How does a nanobody grip a surface that mixes hydrophobic side chains with exposed backbone? The site on this Sel1 repeat family protein, from the Terrabacteria group, is built mostly of loops and helices, and offers both nonpolar patches to cover and peptide groups to hydrogen bond with. Every effect on binding described here is computed rather than measured, judged from how a model rates an interface whose structure is itself a prediction.

The target sequence: MSSKYDDLIRFIPALKNDDFGKWIVDHKNDGTPEHPIQFPFVSYSACVRELEHAIYEFDKNNPDMDLHNYGEILEKNGIEWGMNSMENADVSKLDATAILALLLGAVRAERFCDGALLSFLKSGAILRWLERLQEIAGKVSKDEGNSES

The starting nanobody: QVQLVESGGGLVQAGGSLRLSCAASGRTFSFILQGWYRQAPGKQRELVAAITLFNPPLYGDFVKGRFTISRGNAKNTVYLQMNSLSVEDTAVYYCAAIRGGRRVPGRYRMSDFDYWGQGTQVTVSS

Modelled complex:
Amino acid sequence: MSSKYDDLIRFIPALKNDDFGKWIVDHKNDGTPEHPIQFPFVSYSACVRELEHAIYEFDKNNPDMDLHNYGEILEKNGIEWGMNSMENADVSKLDATAILALLLGAVRAERFCDGALLSFLKSGAILRWLERLQEIAGKVSKDEGNSES
Amino acid sequence: QVQLVESGGGLVQAGGSLRLSCAASGRTFSFILQGWYRQAPGKQRELVAAITLFNPPLYGDFVKGRFTISRGNAKNTVYLQMNSLSVEDTAVYYCAAIRGGRRVPGRYRMSDFDYWGQGTQVTVSS
């Protein structure tokens, strides 16, 4: 009795012990044509890269959830796209679609701001969202097993 | 029709502190990046600090440890707390922003900013 969310939930144990990534800063560059100034970026762990891929694959495989509109989904739940609002969202009141919008919104943020995804990982937000998704998947399994009410 | 308005500048003795504020007027979405630049007479405008919606702040090399950029409670409001000021910090300080929906480049220049404030004078006396 697997859930379609298992492809994401399986990352929970690994994320508890992962270092996520590190900032790459090259202090030797002086801005000459030979040594251009390089702004910092993040080198992500294999675990995080696999999670990011799995989130994008989930989106592709579930077009009926309309997750490309994650910004609108977040807004409907009173959540602004950005670190402060998203990390502080009360997950106990969010359904699976809202959680997936948080996850996709966080991985998409990296395309706009280097290190955005690292910020969400280090804050514990990604883990909390996946744990809420796991809770939701457990409720569905329980309800299916006892549906005679 | 977005306007950035700086405040909190003034005269301060060396070793002192000032807090600059930047507020946005007009209706707009959250800025993806907000920052502070400064310009002393006869010098080029230089980055002091920047903050995005997602990342910890970035500072110019010369201000490491003395200045702190932070977001205020009001939308698109930022502060610059300046401690341990010296005469070299004397300049006009400008607030700047990049509108929401744009990618923050890994290397950005003053021309990448969509909005600039009018500036506020900071003068540090010895």

Residues are numbered sequentially along each chain, without an antibody numbering scheme, and belong to the binder unless marked as the target's. At the start, F54 in CDR2 nestles among target W81, G82, A109, C113, A116 and F120, while L53 and V104 pair their backbones with target M83 and F112, respectively. Each round mutates the template, meaning the best design so far.

What happens when Y108E puts an acid in CDR3? The variant is predicted to bind far worse. Y108 has no consistent target contact, and the glutamate variant cannot be placed reliably, so contacts do not explain the loss. A negative charge may be unwelcome here, or the ring may support the loop.

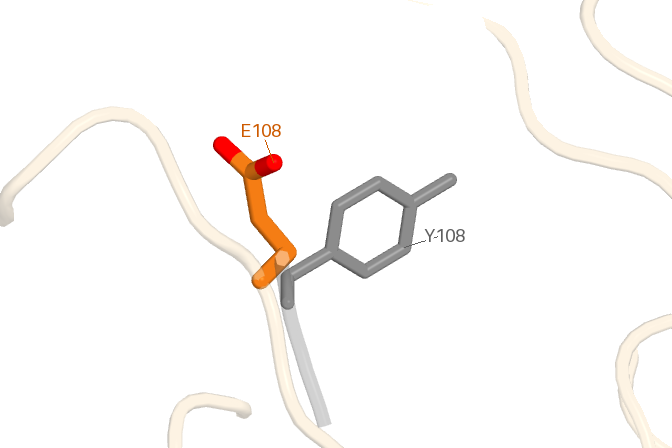
Y108E, with no target residue near enough to draw; in the close-ups, old side chains are gray, new ones orange and target residues blue. Each close-up shows one of several predicted models, with close polar atoms joined by dashes; the text follows the consensus of the predictions, so the two can differ.

How does T52Y, in CDR2, fare? It scores below the template. The compact threonine rests against target C113, whereas tyrosine leaves the binding geometry uncertain. Its ring may need more room than this spot offers.

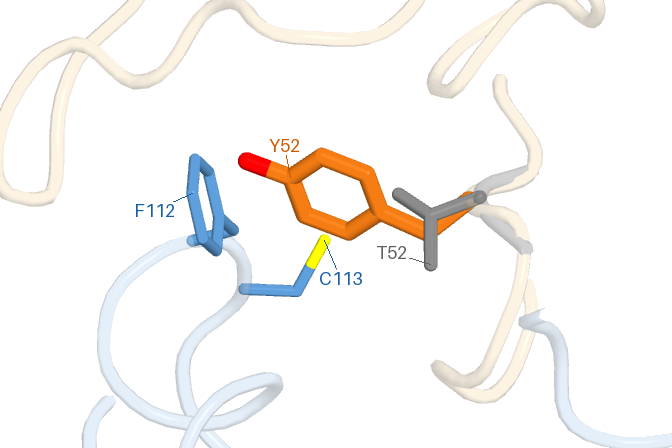
T52Y beside target F112 and C113.

What comes of pairing N55Q in CDR2 with G101M in CDR3? The predicted effect is negative. N55 hydrogen bonds to the backbone of target G115, and G101 grazes target F112. The double mutant has no dependable modelled position. A longer amide could miss the bond, or methionine could restrict the loop, but this round cannot separate the two.

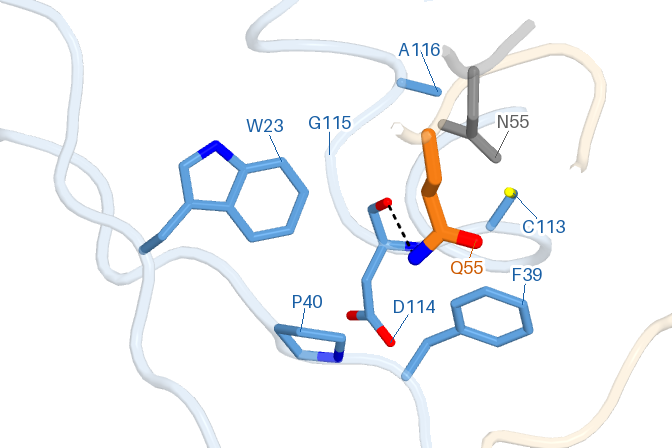
N55Q near target W23, F39, D114 and G115.

What does I32T do in CDR1? The design is predicted to bind worse. Isoleucine lies against target C113, and with threonine the model finds no convincing arrangement. Threonine keeps the branching but is smaller and more polar, which probably suits a cysteine neighbor less well.

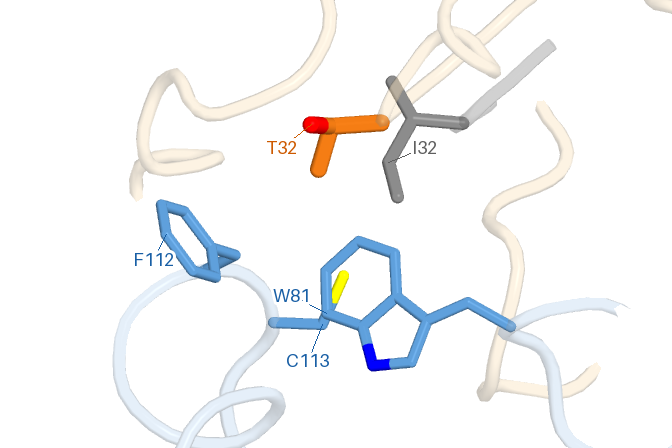
I32T with target W81, F112 and C113.

And if P56I replaces a CDR2 proline? This variant is predicted to bind far better and becomes the template. Proline only brushes target S119, while isoleucine settles against target G115. Next door, N55 gains packing with target M83 and a hydrogen bond to target N84. Releasing proline's backbone constraint may let the loop fit more closely, and the added nonpolar contact may help too.

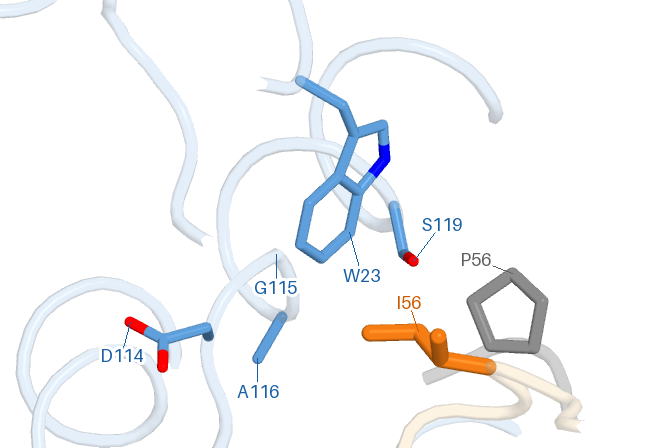
P56I with target W23, G115, A116 and S119.

What follows from reversing a CDR3 charge with R102E? The mutation scores below the new template. Arginine makes only glancing contact with target F112, and glutamate finds no lasting partner. So small a contact explains little, though repulsion from acidic residues such as target D114 is a possibility.

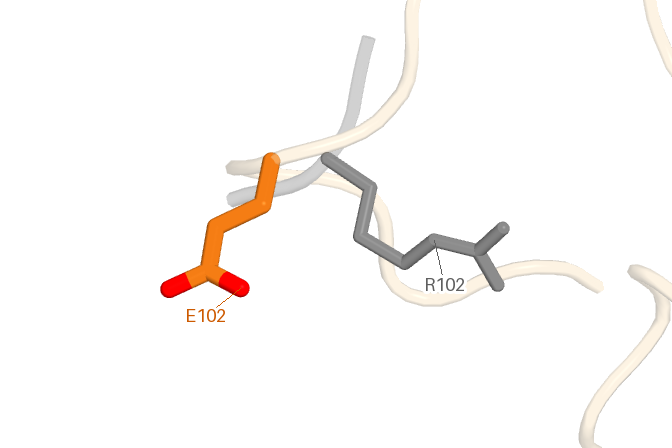
R102E, with no target residue close enough to show.

How does F54I, an aliphatic replacement for a CDR2 ring, compare? Its predicted effect is strongly negative. In the template, F54 touches target W81, G82, M83, A109, C113, A116 and F120. The isoleucine variant has no trustworthy placement, plausibly because a shorter, branched group cannot fill the space that a flat ring does.

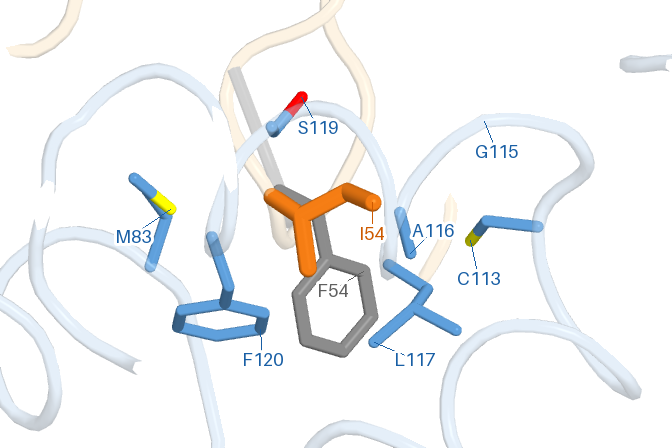
F54I among target M83, C113, A116 and F120.

What about I32G, which removes a CDR1 side chain? It scores far below the template. Glycine has nothing to replace isoleucine's packing against target C113, and the modelled complex becomes uncertain. Together with I32T, this suggests that nonpolar bulk matters here, for contact or for loop shape.

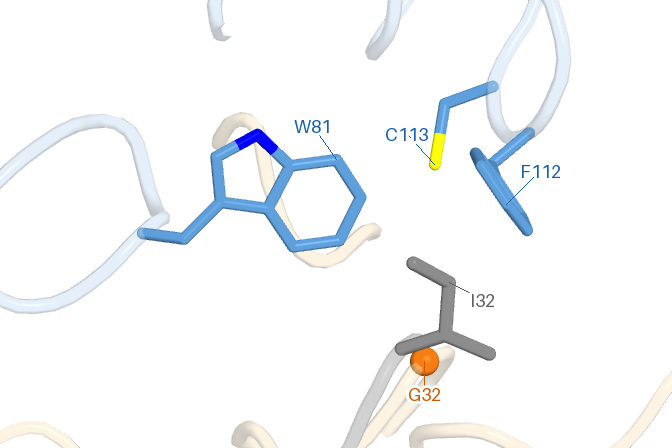
I32G near target W81, F112 and C113.

Where does L53D, in CDR2, leave the design? It is predicted to bind much worse. Leucine covers target W81 and G82 while its backbone bonds to that of target M83. No reliable complex emerges with aspartate, whose charge would probably be costly to bury against tryptophan.

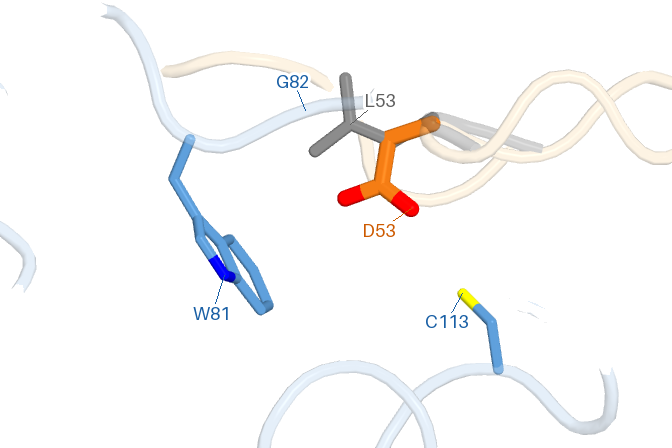
L53D beside target W81, G82 and C113.

What does the uncharged L53S do at the same position? The predicted effect is again strongly negative, with no clear binding geometry. Charge alone therefore seems an insufficient explanation. Both replacements could in principle keep the backbone bond, but both lack the hydrocarbon that leucine lays over target W81 and G82.

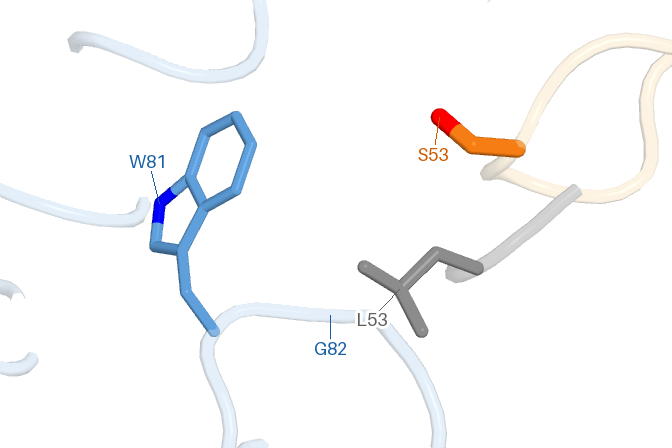
L53S beside target W81 and G82.

How does the site respond to a larger CDR2 aromatic, F54W? This mutant ranks far below the template. Phenylalanine's contacts, including target M83, A109 and F120, give way to an unresolved fit. Since isoleucine also fares poorly, the pocket appears to select for size and shape as well as hydrophobicity.

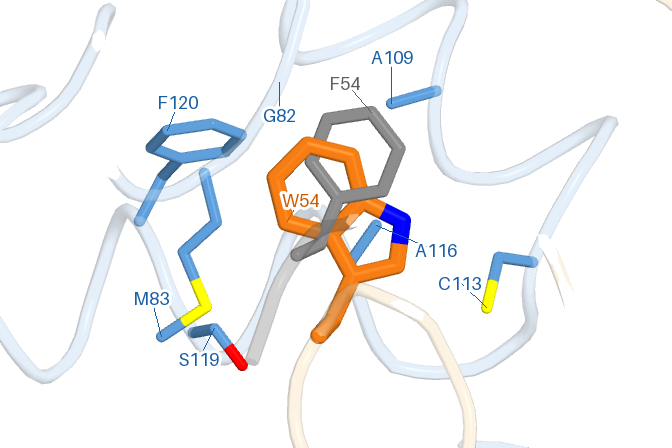
F54W among target M83, A109, C113 and F120.

What results from I56N in CDR2 together with R107K in CDR3? Predicted binding is about unchanged, and the template stays. Like isoleucine, N56 sits against target G115, but it adds hydrogen bonds to target S119 and the backbones of target G115 and A116. K107 leans on target Q38, where arginine skimmed target I37 and F39. The new bonds may merely repay the cost of shedding water, or the mutations may offset each other.

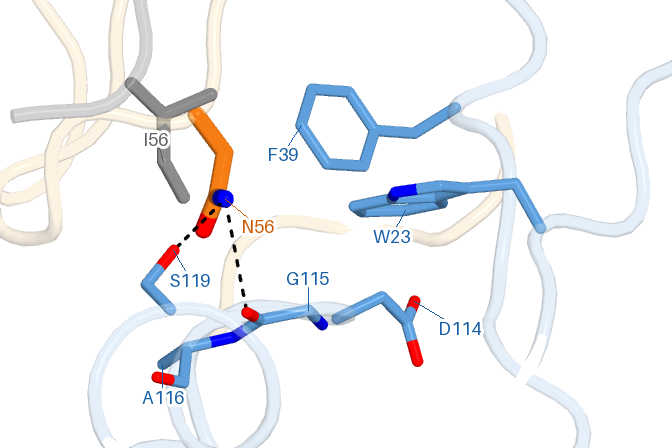
I56N with target G115, A116 and S119.

What is the effect of L58T in CDR2? It scores above the template and is carried forward. Neither leucine nor threonine holds a steady target contact, and I32 loses its packing with target C113, so the contacts leave the gain unexplained. A smaller or more polar residue may help indirectly.

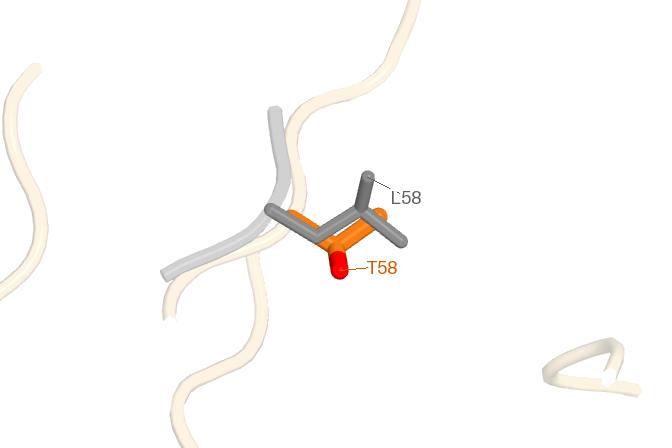
L58T, with no target residue within drawing range.

What happens when G106Y adds a ring to CDR3? The variant scores about level with the template and is not kept. Tyrosine packs against target F39, which glycine scarcely reaches, and R103 shifts its hydrogen bond from the backbone of target R111 to that of target F112. The extra packing may be balanced by the loss of glycine's flexibility.

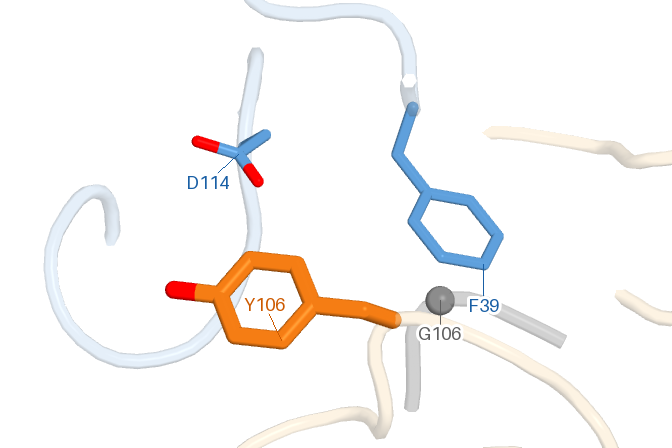
G106Y near target F39 and D114.

How does Q34M, in CDR1, turn out? It is predicted to bind far worse. Neither side chain consistently meets the target, and elsewhere I32 gains contact with target W81 and C113, as does I56 with target A116. These additions do not account for the drop; glutamine may have a structural role within the nanobody.

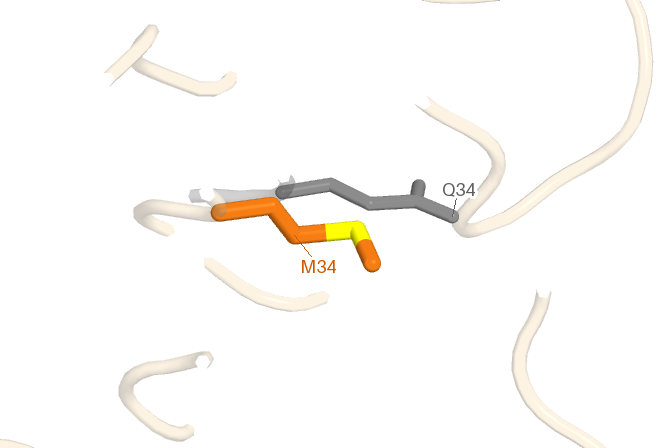
Q34M, with no target residue near enough to appear.

What do T58S in CDR2 and Y108L in CDR3 do together? The predicted effect is positive, and both enter the template. Neither position had a stable target contact before. Now both pack against target Q38 and F39, with S58 hydrogen bonding to the backbone of target Q38 and the L108 backbone bonding to that same residue. I32 gains packing with target W81 and C113, and L33 with target F39, while R107 loses its own with target F39. Smaller side chains may let this target loop approach, but neither mutation can be credited alone.

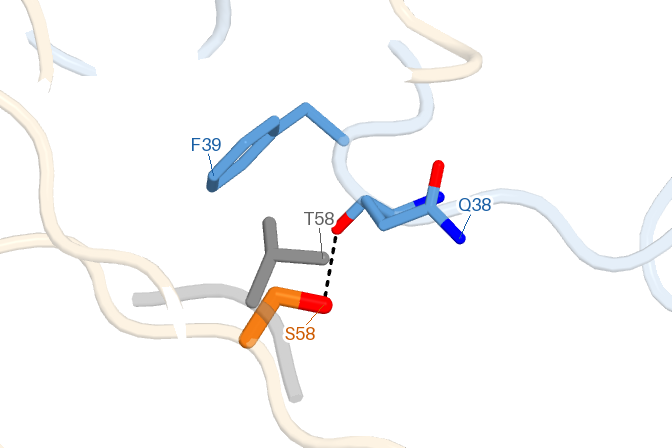
T58S beside target Q38 and F39.

This design is the best overall. It differs from the start by P56I, L58S and Y108L, and is predicted to bind far better.

Its sequence: QVQLVESGGGLVQAGGSLRLSCAASGRTFSFILQGWYRQAPGKQRELVAAITLFNIPSYGDFVKGRFTISRGNAKNTVYLQMNSLSVEDTAVYYCAAIRGGRRVPGRLRMSDFDYWGQGTQVTVSS

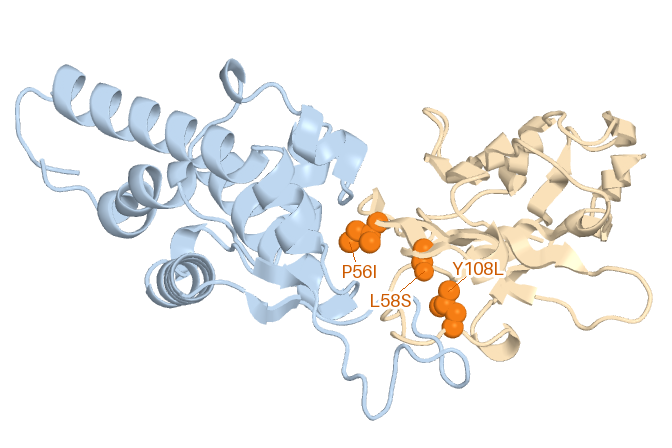
The final complex, with the target pale blue, the binder pale orange and the side chains that differ from the start as orange spheres.

What, then, does this target want from a binder? The predictions favor a closely fitted CDR2: phenylalanine at 54 in the pocket lined by target M83, A109, C113 and F120, leucine at 53 over target W81, and compact threonine at 52. They prefer isoleucine to proline at 56, beside target G115, with asparagine comparable when accompanied by R107K. Isoleucine at 32 supplies further nonpolar contact.

Around that core, the favored design sets small, polar S58 and aliphatic L108 against target Q38 and F39. N55 hydrogen bonds to target N84, V104 and G106 pair with target backbone, and K75, R103 and R107 form salt bridges with target E80, D114 and D30, respectively. The predictions argue against glutamate at 102 or 108, small or polar replacements at 32 and 53, tyrosine at 52, resizing F54, and trading Q34 for methionine, even though that position makes no steady contact.